A binder for this site on cyclic pyranopterin monophosphate synthase has two kinds of chemistry to satisfy. An exposed helix offers nonpolar side chains to cover, but charged residues surround them, and the neighbouring loop and strand present backbone groups that need hydrogen bonds once water is displaced. The binder here is a 63-residue miniprotein.

Target sequence: MSGLTHFDESGRAHMVDVSEKPVTARVAVARGAVKMSAETLALVTEGRAEKGDVLGVARLAGIMGAKRTADLIPLCHPLPITKVALELTADPALPGVVVEATVKTGGQTGVEMEALTAVSVACLTIYDMVKAVEKGMEITGIRLLLKEGGKSGRFEASA

Starting binder: EDRIERNFKIIEYQDGGETKYKVVFLADGKPAIIVTKDKELAEKLLAMALELYEEGEKMEISN

The two are predicted to dock like this:
Amino acid sequence: MSGLTHFDESGRAHMVDVSEKPVTARVAVARGAVKMSAETLALVTEGRAEKGDVLGVARLAGIMGAKRTADLIPLCHPLPITKVALELTADPALPGVVVEATVKTGGQTGVEMEALTAVSVACLTIYDMVKAVEKGMEITGIRLLLKEGGKSGRFEASA
Amino acid sequence: EDRIERNFKIIEYQDGGETKYKVVFLADGKPAIIVTKDKELAEKLLAMALELYEEGEKMEISN
């Protein structure tokens, strides 16, 4: 451990620099989707939605959701998030929009709830902006894809 | 010049006889734009973007 009273000063006794303990990086990736008709998806991707850029607005809302997770999920505490990235992709085969969030922290607790919340809020925002066109859209498949770092190690969802 | 005034604003303009709003902001330190016909939405988006930017400044981590 650390100590100023090392008894062996030759090769065996050296200062353990506890100030250099690595901060454990924590990463989580979550995914979800908003299923919609191909016609509604075309409206979204072609920028014809009445309220504007659906995917841009949803990305911003999802980032806010990640940063506000502790305000919403009672057992979560505020964390110093170092990265929030959302990828919102039109998937014609679904059809719908696939939402994927990556959240990173250098902190002491995992960020899986932050990633899940980001996806959830982005999906809700897509629904809200487009619901005048299709009320039957389905938010689906919200799940954790990857958790990495910390003492519990790596989790990766099967494809 | 104030970085906030330069990078966070709403520009009202006409396009095909319709009033539109260009929300200019920084997302994750990079320039971004959202266009909408809804002034109230534009104002809310700018407020959200500014709040996120200010939190990012406070949460920056030195290595």

All structures and outcomes below are computed, and none rests on a binding measurement. Each step modifies the incumbent, meaning the best design so far.

At the start, the binder's second helix lays Leu45, Met48 and Leu52 along the target helix, from Val57 to Lys67. On the binder's third strand, Ile34 covers target Gly56 and Val57, while Val35 and Thr36 hydrogen-bond to the backbone of the target loop at Asp53 and Lys51.

## Step 1: A49V/E51D

A49V/E51D, both in the second helix, leaves computed binding essentially unchanged, and the starting design stays. Val49 rests against target Leu60, which alanine only grazed. The shorter Asp51 keeps the salt bridge to target Arg68 but gives up Met64, and binder Ile34 and Met48 lose some packing. Gains and losses may cancel, or neither may matter much.

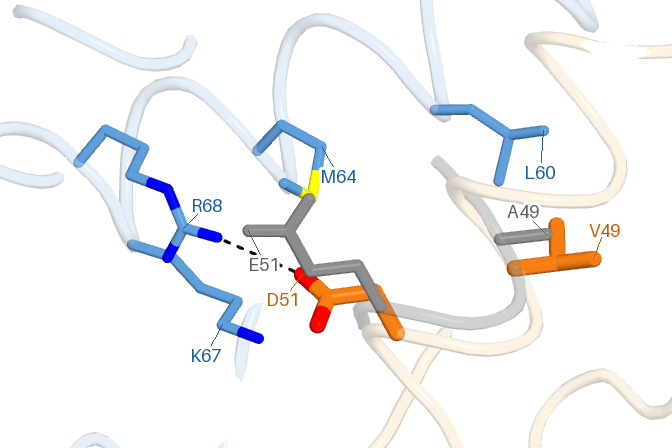
A49V/E51D beside target Leu60, Met64, Lys67 and Arg68, with old side chains gray, new ones orange and target residues blue. Only one of the repeated predictions is pictured each time, with dashes for its possible hydrogen bonds; the text follows the consensus of the predictions, so the two can differ.

## Step 2: I61W

I61W, in the binder's C-terminal loop, is expected to enhance affinity and becomes the incumbent. Isoleucine had no lasting contact, whereas tryptophan lies against target Gly56 and Arg59. Glycine leaves an open patch on a helix surface, which a broad ring plausibly fills. Nearby, binder Glu57 gains a salt bridge to target Lys67, and binder Met59 and Glu60 reach target Leu60 and Ala85, respectively.

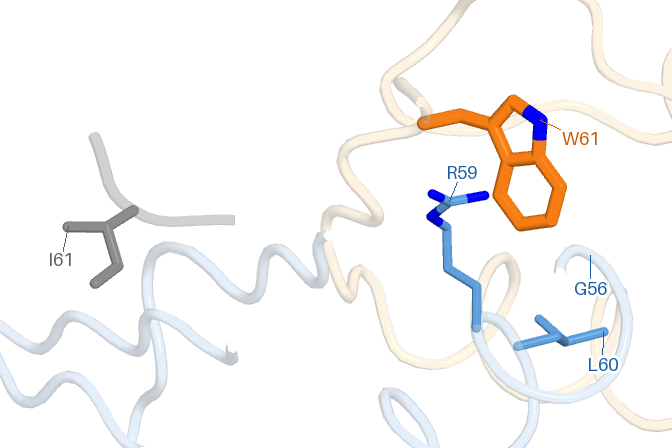
I61W with target Gly56, Arg59 and Leu60, the old binder overlaid on the new pose.

## Step 3: L45Y/W61H

L45Y/W61H ranks far worse and is dropped. No reliable bound arrangement emerges, so the new contacts are unknown. In the incumbent, Leu45 on the second helix meets target Val57 and Leu60, where tyrosine may be too bulky, and histidine offers less surface than Trp61. Either swap or both could be responsible.

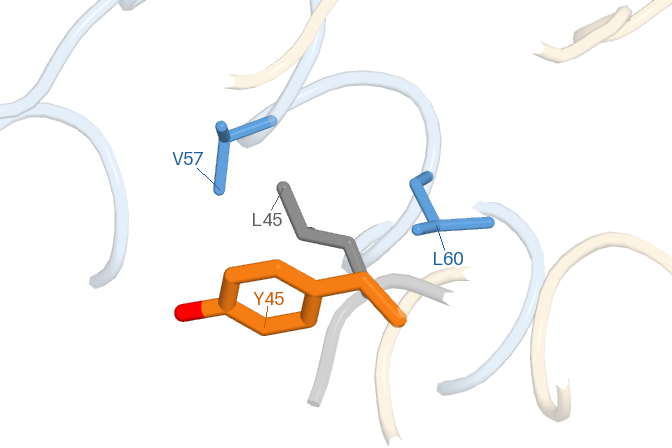
L45Y shown with target Val57 and Leu60.

## Step 4: W61E

With W61E alone, computed binding goes down sharply, so Trp61 stays. The binder can no longer be placed on the target with confidence. Glutamate might seem a natural partner for target Arg59, but the result suggests that this loop position needs a broad surface over Gly56 and Arg59 more than an opposite charge.

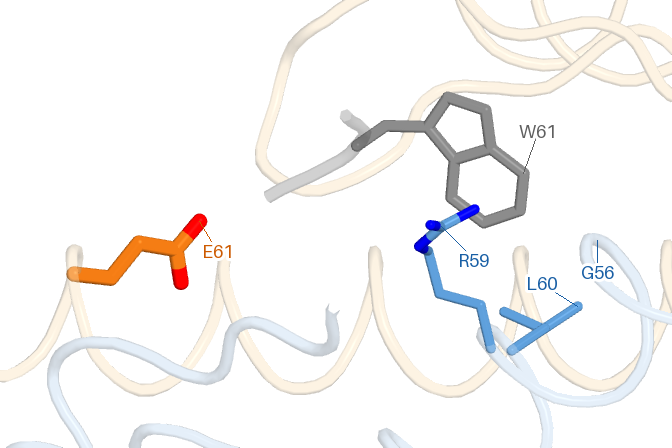
W61E, overlaid on the earlier design's pose, with target Gly56, Arg59 and Leu60.

## Step 5: I34H/K37Y

I34H/K37Y comes out behind in the prediction and is set aside. Ile34 covered target Gly56, Val57 and Leu60; histidine keeps Val57 and hydrogen-bonds to the target's Lys51 backbone. In the loop after the third strand, Tyr37 loses lysine's contact with target Glu50. The binder shifts, gaining contacts through its Phe25 and Asp28 but losing the hydrogen bonds of its Val35 and Thr36, apparently a poor trade.

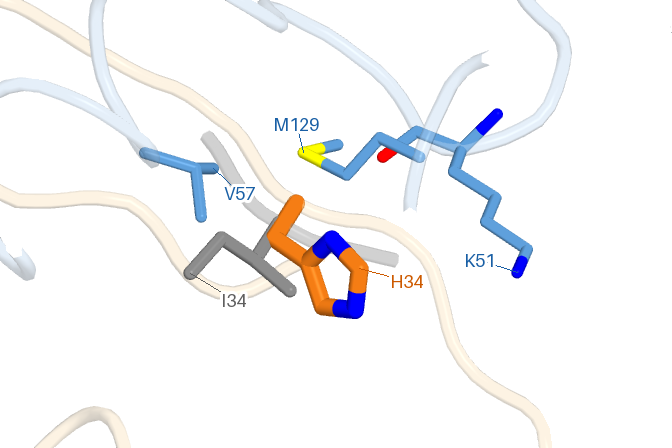
I34H with target Lys51, Val57 and Met129, the old binder overlaid on the new pose.

## Step 6: N63Q

N63Q, at the binder's C-terminus, ranks level with the incumbent and is not kept. Asparagine hydrogen-bonded to target Arg59, which the longer glutamine only brushes. A bond at a chain end, probably competing with water, seems to be worth little.

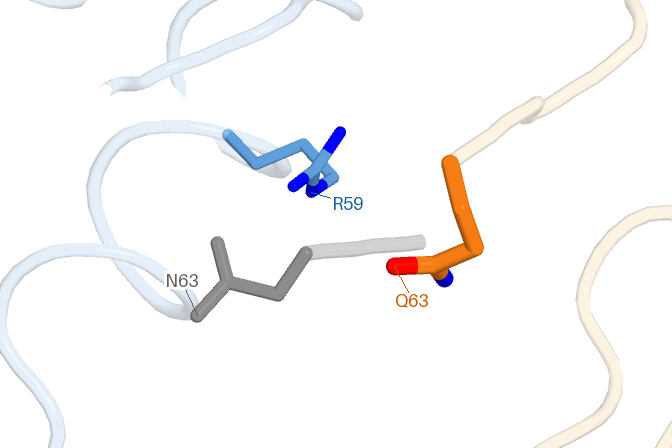
N63Q near target Arg59, with the old binder superposed on the new pose.

## Step 7: K37V

K37V is expected to reduce affinity greatly, and lysine is retained. Lys37 lay against target Glu50, while the variant has no dependable docking. That lost contact is unlikely to be the whole explanation, since the Tyr37 variant also lacked it and suffered less. Valine branches close to the backbone and may constrain this binder loop unfavorably.

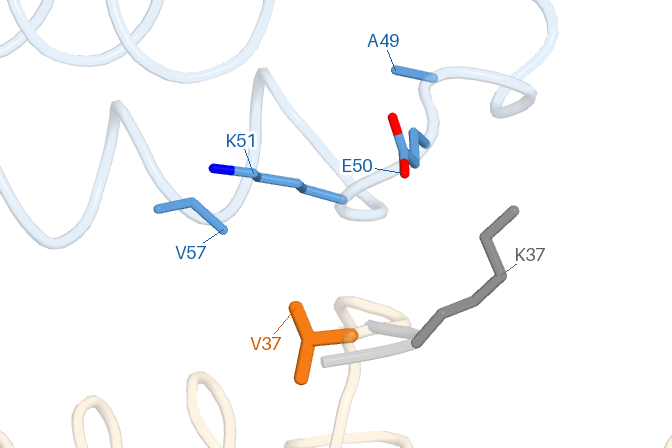
K37V, placed on the earlier design's pose, with target Ala49, Glu50, Lys51 and Val57.

## Step 8: L41I/E57F

L41I/E57F makes no clear difference to predicted binding, so the incumbent holds. Position 41, in the second helix, hardly reaches the target with either residue. In the C-terminal loop, Phe57 exchanges the salt bridge to target Lys67 for packing against Ile63, Lys67, Ile81 and Val84, and binder Glu51 takes over the bridge. The wider contact brings no net benefit in this pair.

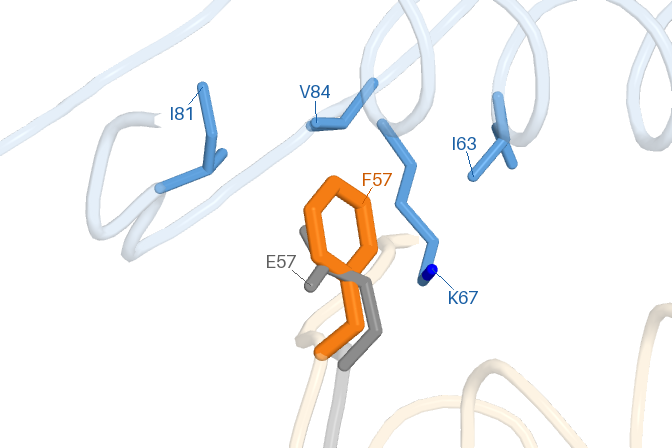
E57F among target Ile63, Lys67, Ile81 and Val84.

## Step 9: M48I

The M48I variant is expected to be a much weaker binder and is discarded. From the middle of the second helix, Met48 spanned target Leu60, Ala61 and Met64. Isoleucine misses Ala61, and binder Leu45 loses target Leu60, although binder Phe25 picks it up. Methionine's long, flexible chain probably reaches down to the small alanine in a way that a branched one cannot.

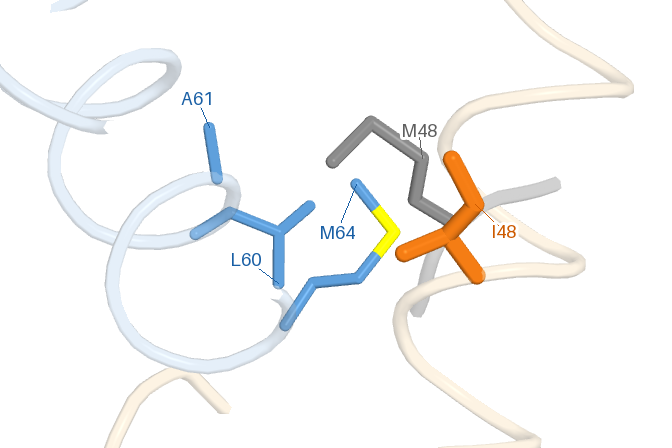
M48I facing target Leu60, Ala61 and Met64.

## Step 10: L45F

L45F falls far behind in the prediction, leaving Leu45 in place. Leucine fitted against target Val57 and Leu60, but phenylalanine yields no trustworthy complex. Both variants with a ring at this helix position fare badly, which suggests that the space is too tight for an aromatic side chain.

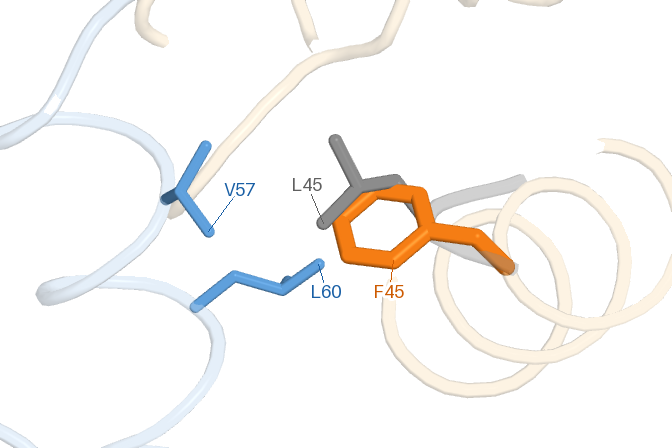
L45F next to target Val57 and Leu60.

## Step 11: I34M/T36W

Computed binding goes down steeply with I34M/T36W, both on the third strand, and neither is kept. Met34 gains target Asp53 but loses Leu60. Trp36 replaces threonine's hydrogen bond with broad contact across target Lys51, Gly52, Asp53, Val57 and Met129. The binder moves, and its Val35 loses the backbone bond to target Asp53, so the added bulk may be prying the strand from the loop.

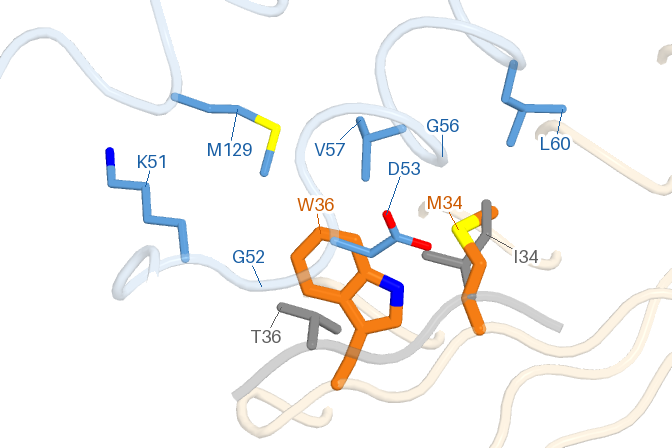
I34M/T36W with target Lys51, Gly52, Asp53, Gly56, Val57, Leu60 and Met129.

## Step 12: I34V

I34V ranks far worse, and the incumbent stands. The swap removes just one carbon from the strand residue that covered target Gly56, Val57 and Leu60, yet no convincing binding mode remains. Presumably isoleucine's full length is needed to reach the helix surface at the glycine.

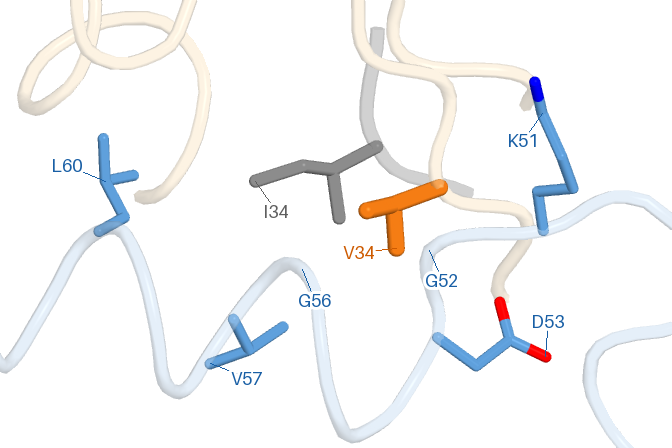
I34V with target Lys51, Gly52, Asp53, Gly56, Val57 and Leu60.

## Step 13: E55I/E60V

E55I/E60V is expected to reduce affinity and is not carried forward. On the second helix, Ile55 still touches target Lys67 but cannot form glutamate's salt bridge. In the C-terminal loop, Val60 stays against target Lys83 and Ala85 but loses both the salt bridge to Lys83 and the backbone bond to Val84. These polar losses are the likely cost, though the two swaps cannot be separated.

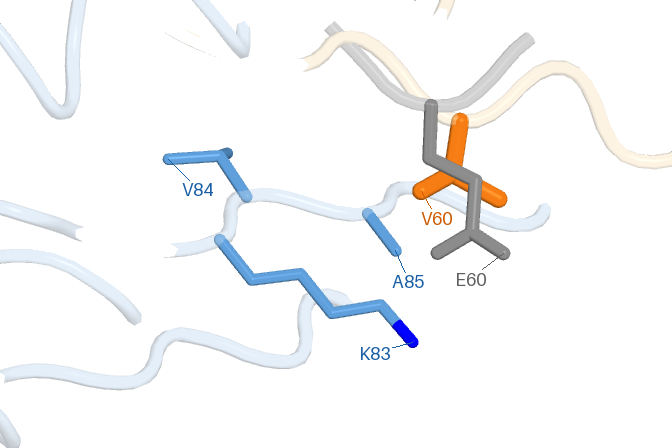
E60V alongside target Lys83, Val84 and Ala85.

## Step 14: L52V

L52V, in the second helix, gives what is predicted to be a weaker binder, so leucine stays. Valine keeps target Ile63, Met64 and Lys67 and adds Leu60. However, the pose shifts, and binder Glu55, Glu57 and Met59 all lose interactions. The binder may have to move to seat the shorter side chain, at the neighbours' expense.

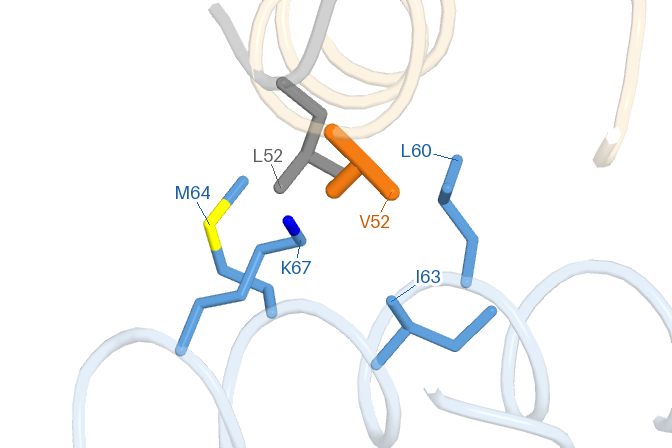
L52V against target Leu60, Ile63, Met64 and Lys67.

## Step 15: I34H

On its own, I34H ranks worse and is rejected. The binder adopts a different pose, in which histidine retains only target Val57 among isoleucine's partners. This swap is therefore enough to cause a setback without the K37Y of step 5, probably because a flat, polar ring suits this nonpolar patch poorly.

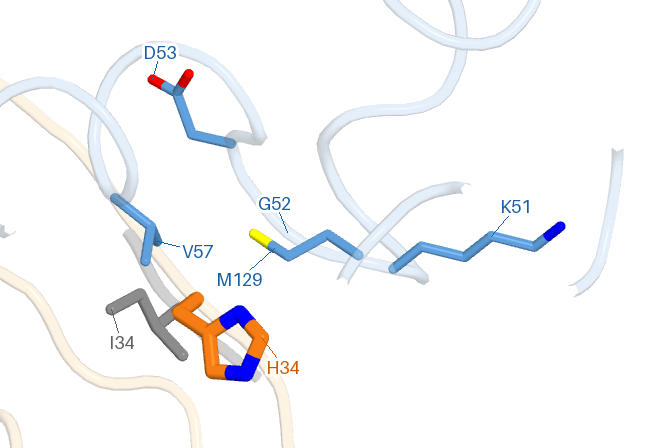
I34H with target Lys51, Gly52, Asp53, Val57 and Met129, the old binder overlaid on the new pose.

## Step 16: L52W/E57Y

With L52W/E57Y, computed binding goes down and the incumbent is unchanged. Trp52 keeps leucine's partners and adds target Val84. Tyr57 lies against target Lys67 and Ile81, while the salt bridge to Lys67 passes to binder Glu51. The contacts do not explain the decline.

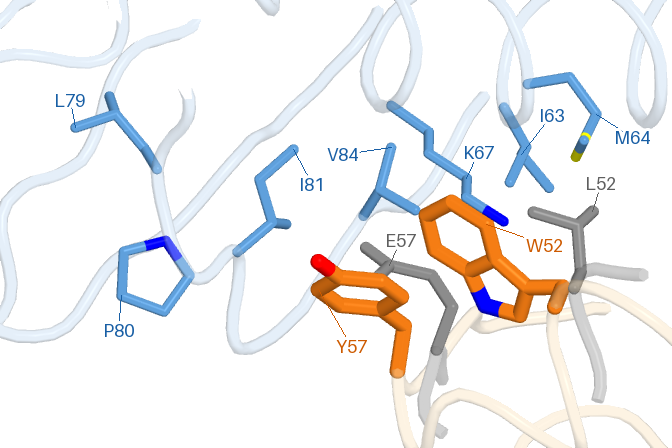
L52W/E57Y with target Ile63, Met64, Lys67, Leu79, Pro80, Ile81 and Val84.

## Step 17: T36V

T36V, on the third strand, comes out far ahead in the prediction and becomes the incumbent. Replacing the hydroxyl with a methyl removes the hydrogen bond to the target's Lys51 backbone, and valine itself makes only light contact. Binder Lys37, however, leaves target Glu50, settles against Lys51 and Gly52, and forms its own backbone-to-backbone bond with Lys51. The benefit seems indirect, with valine letting the two main chains pair more fully.

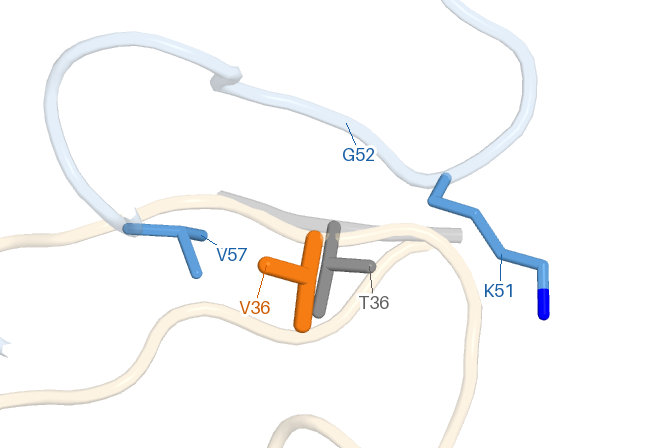
T36V near target Lys51, Gly52 and Val57.

## Step 18: R3F/E57I

R3F/E57I is expected to enhance affinity, and both swaps are kept. Position 3, in the first helix, has no persistent target contact before or after, and Ile57 leans on target Lys67 as glutamate did. Binder Lys58 gains a backbone bond to target Thr82 and contact with Lys83, while binder Glu51 gains a salt bridge to target Lys67. Better seating of the C-terminal loop is a plausible cause, but neither swap is tested alone.

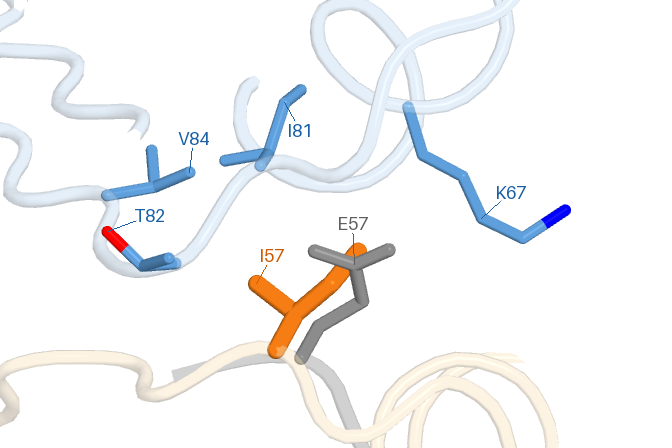
E57I with target Lys67, Ile81, Thr82 and Val84.

## What the target wants

The best design overall carries R3F/T36V/E57I/I61W. It ranks far better than the start, and its interface is predicted with confidence.

Final binder: EDFIERNFKIIEYQDGGETKYKVVFLADGKPAIIVVKDKELAEKLLAMALELYEEGIKMEWSN

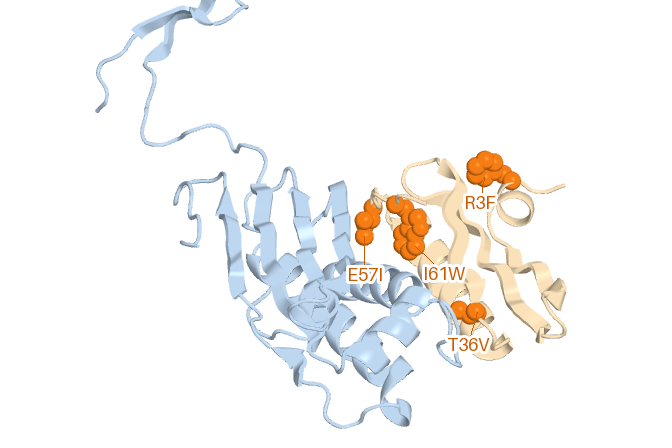
The whole final complex, with the target pale blue, the binder pale orange and side chains that differ from the start as orange spheres.

Against the target helix, the predictions favor closely fitted nonpolar side chains: binder Ile34, Leu45, Met48 and Leu52, plus the large ring of Trp61 over target Gly56 and Arg59. Shape appears to matter as much as hydrophobicity, since even I34V and M48I are very costly.

On either side they favor backbone pairing. Binder Val35 and Lys37 bond to the target loop, helped by a small nonpolar residue at 36, and binder Lys58 and Glu60 bond to the target strand. Acidic residues suit the basic rim, with binder Glu51 meeting target Lys67 and Arg68, and binder Glu60 meeting target Lys83. Binder positions 57 and 63 look more tolerant.

The predictions argue against rings at binder position 45, histidine at 34, shorter side chains at 34, 48 or 52, valine at 37 and glutamate at 61. On the weaker evidence of paired swaps, they also discourage tryptophan at 36 or 52 and removing the acids at 55 and 60 together.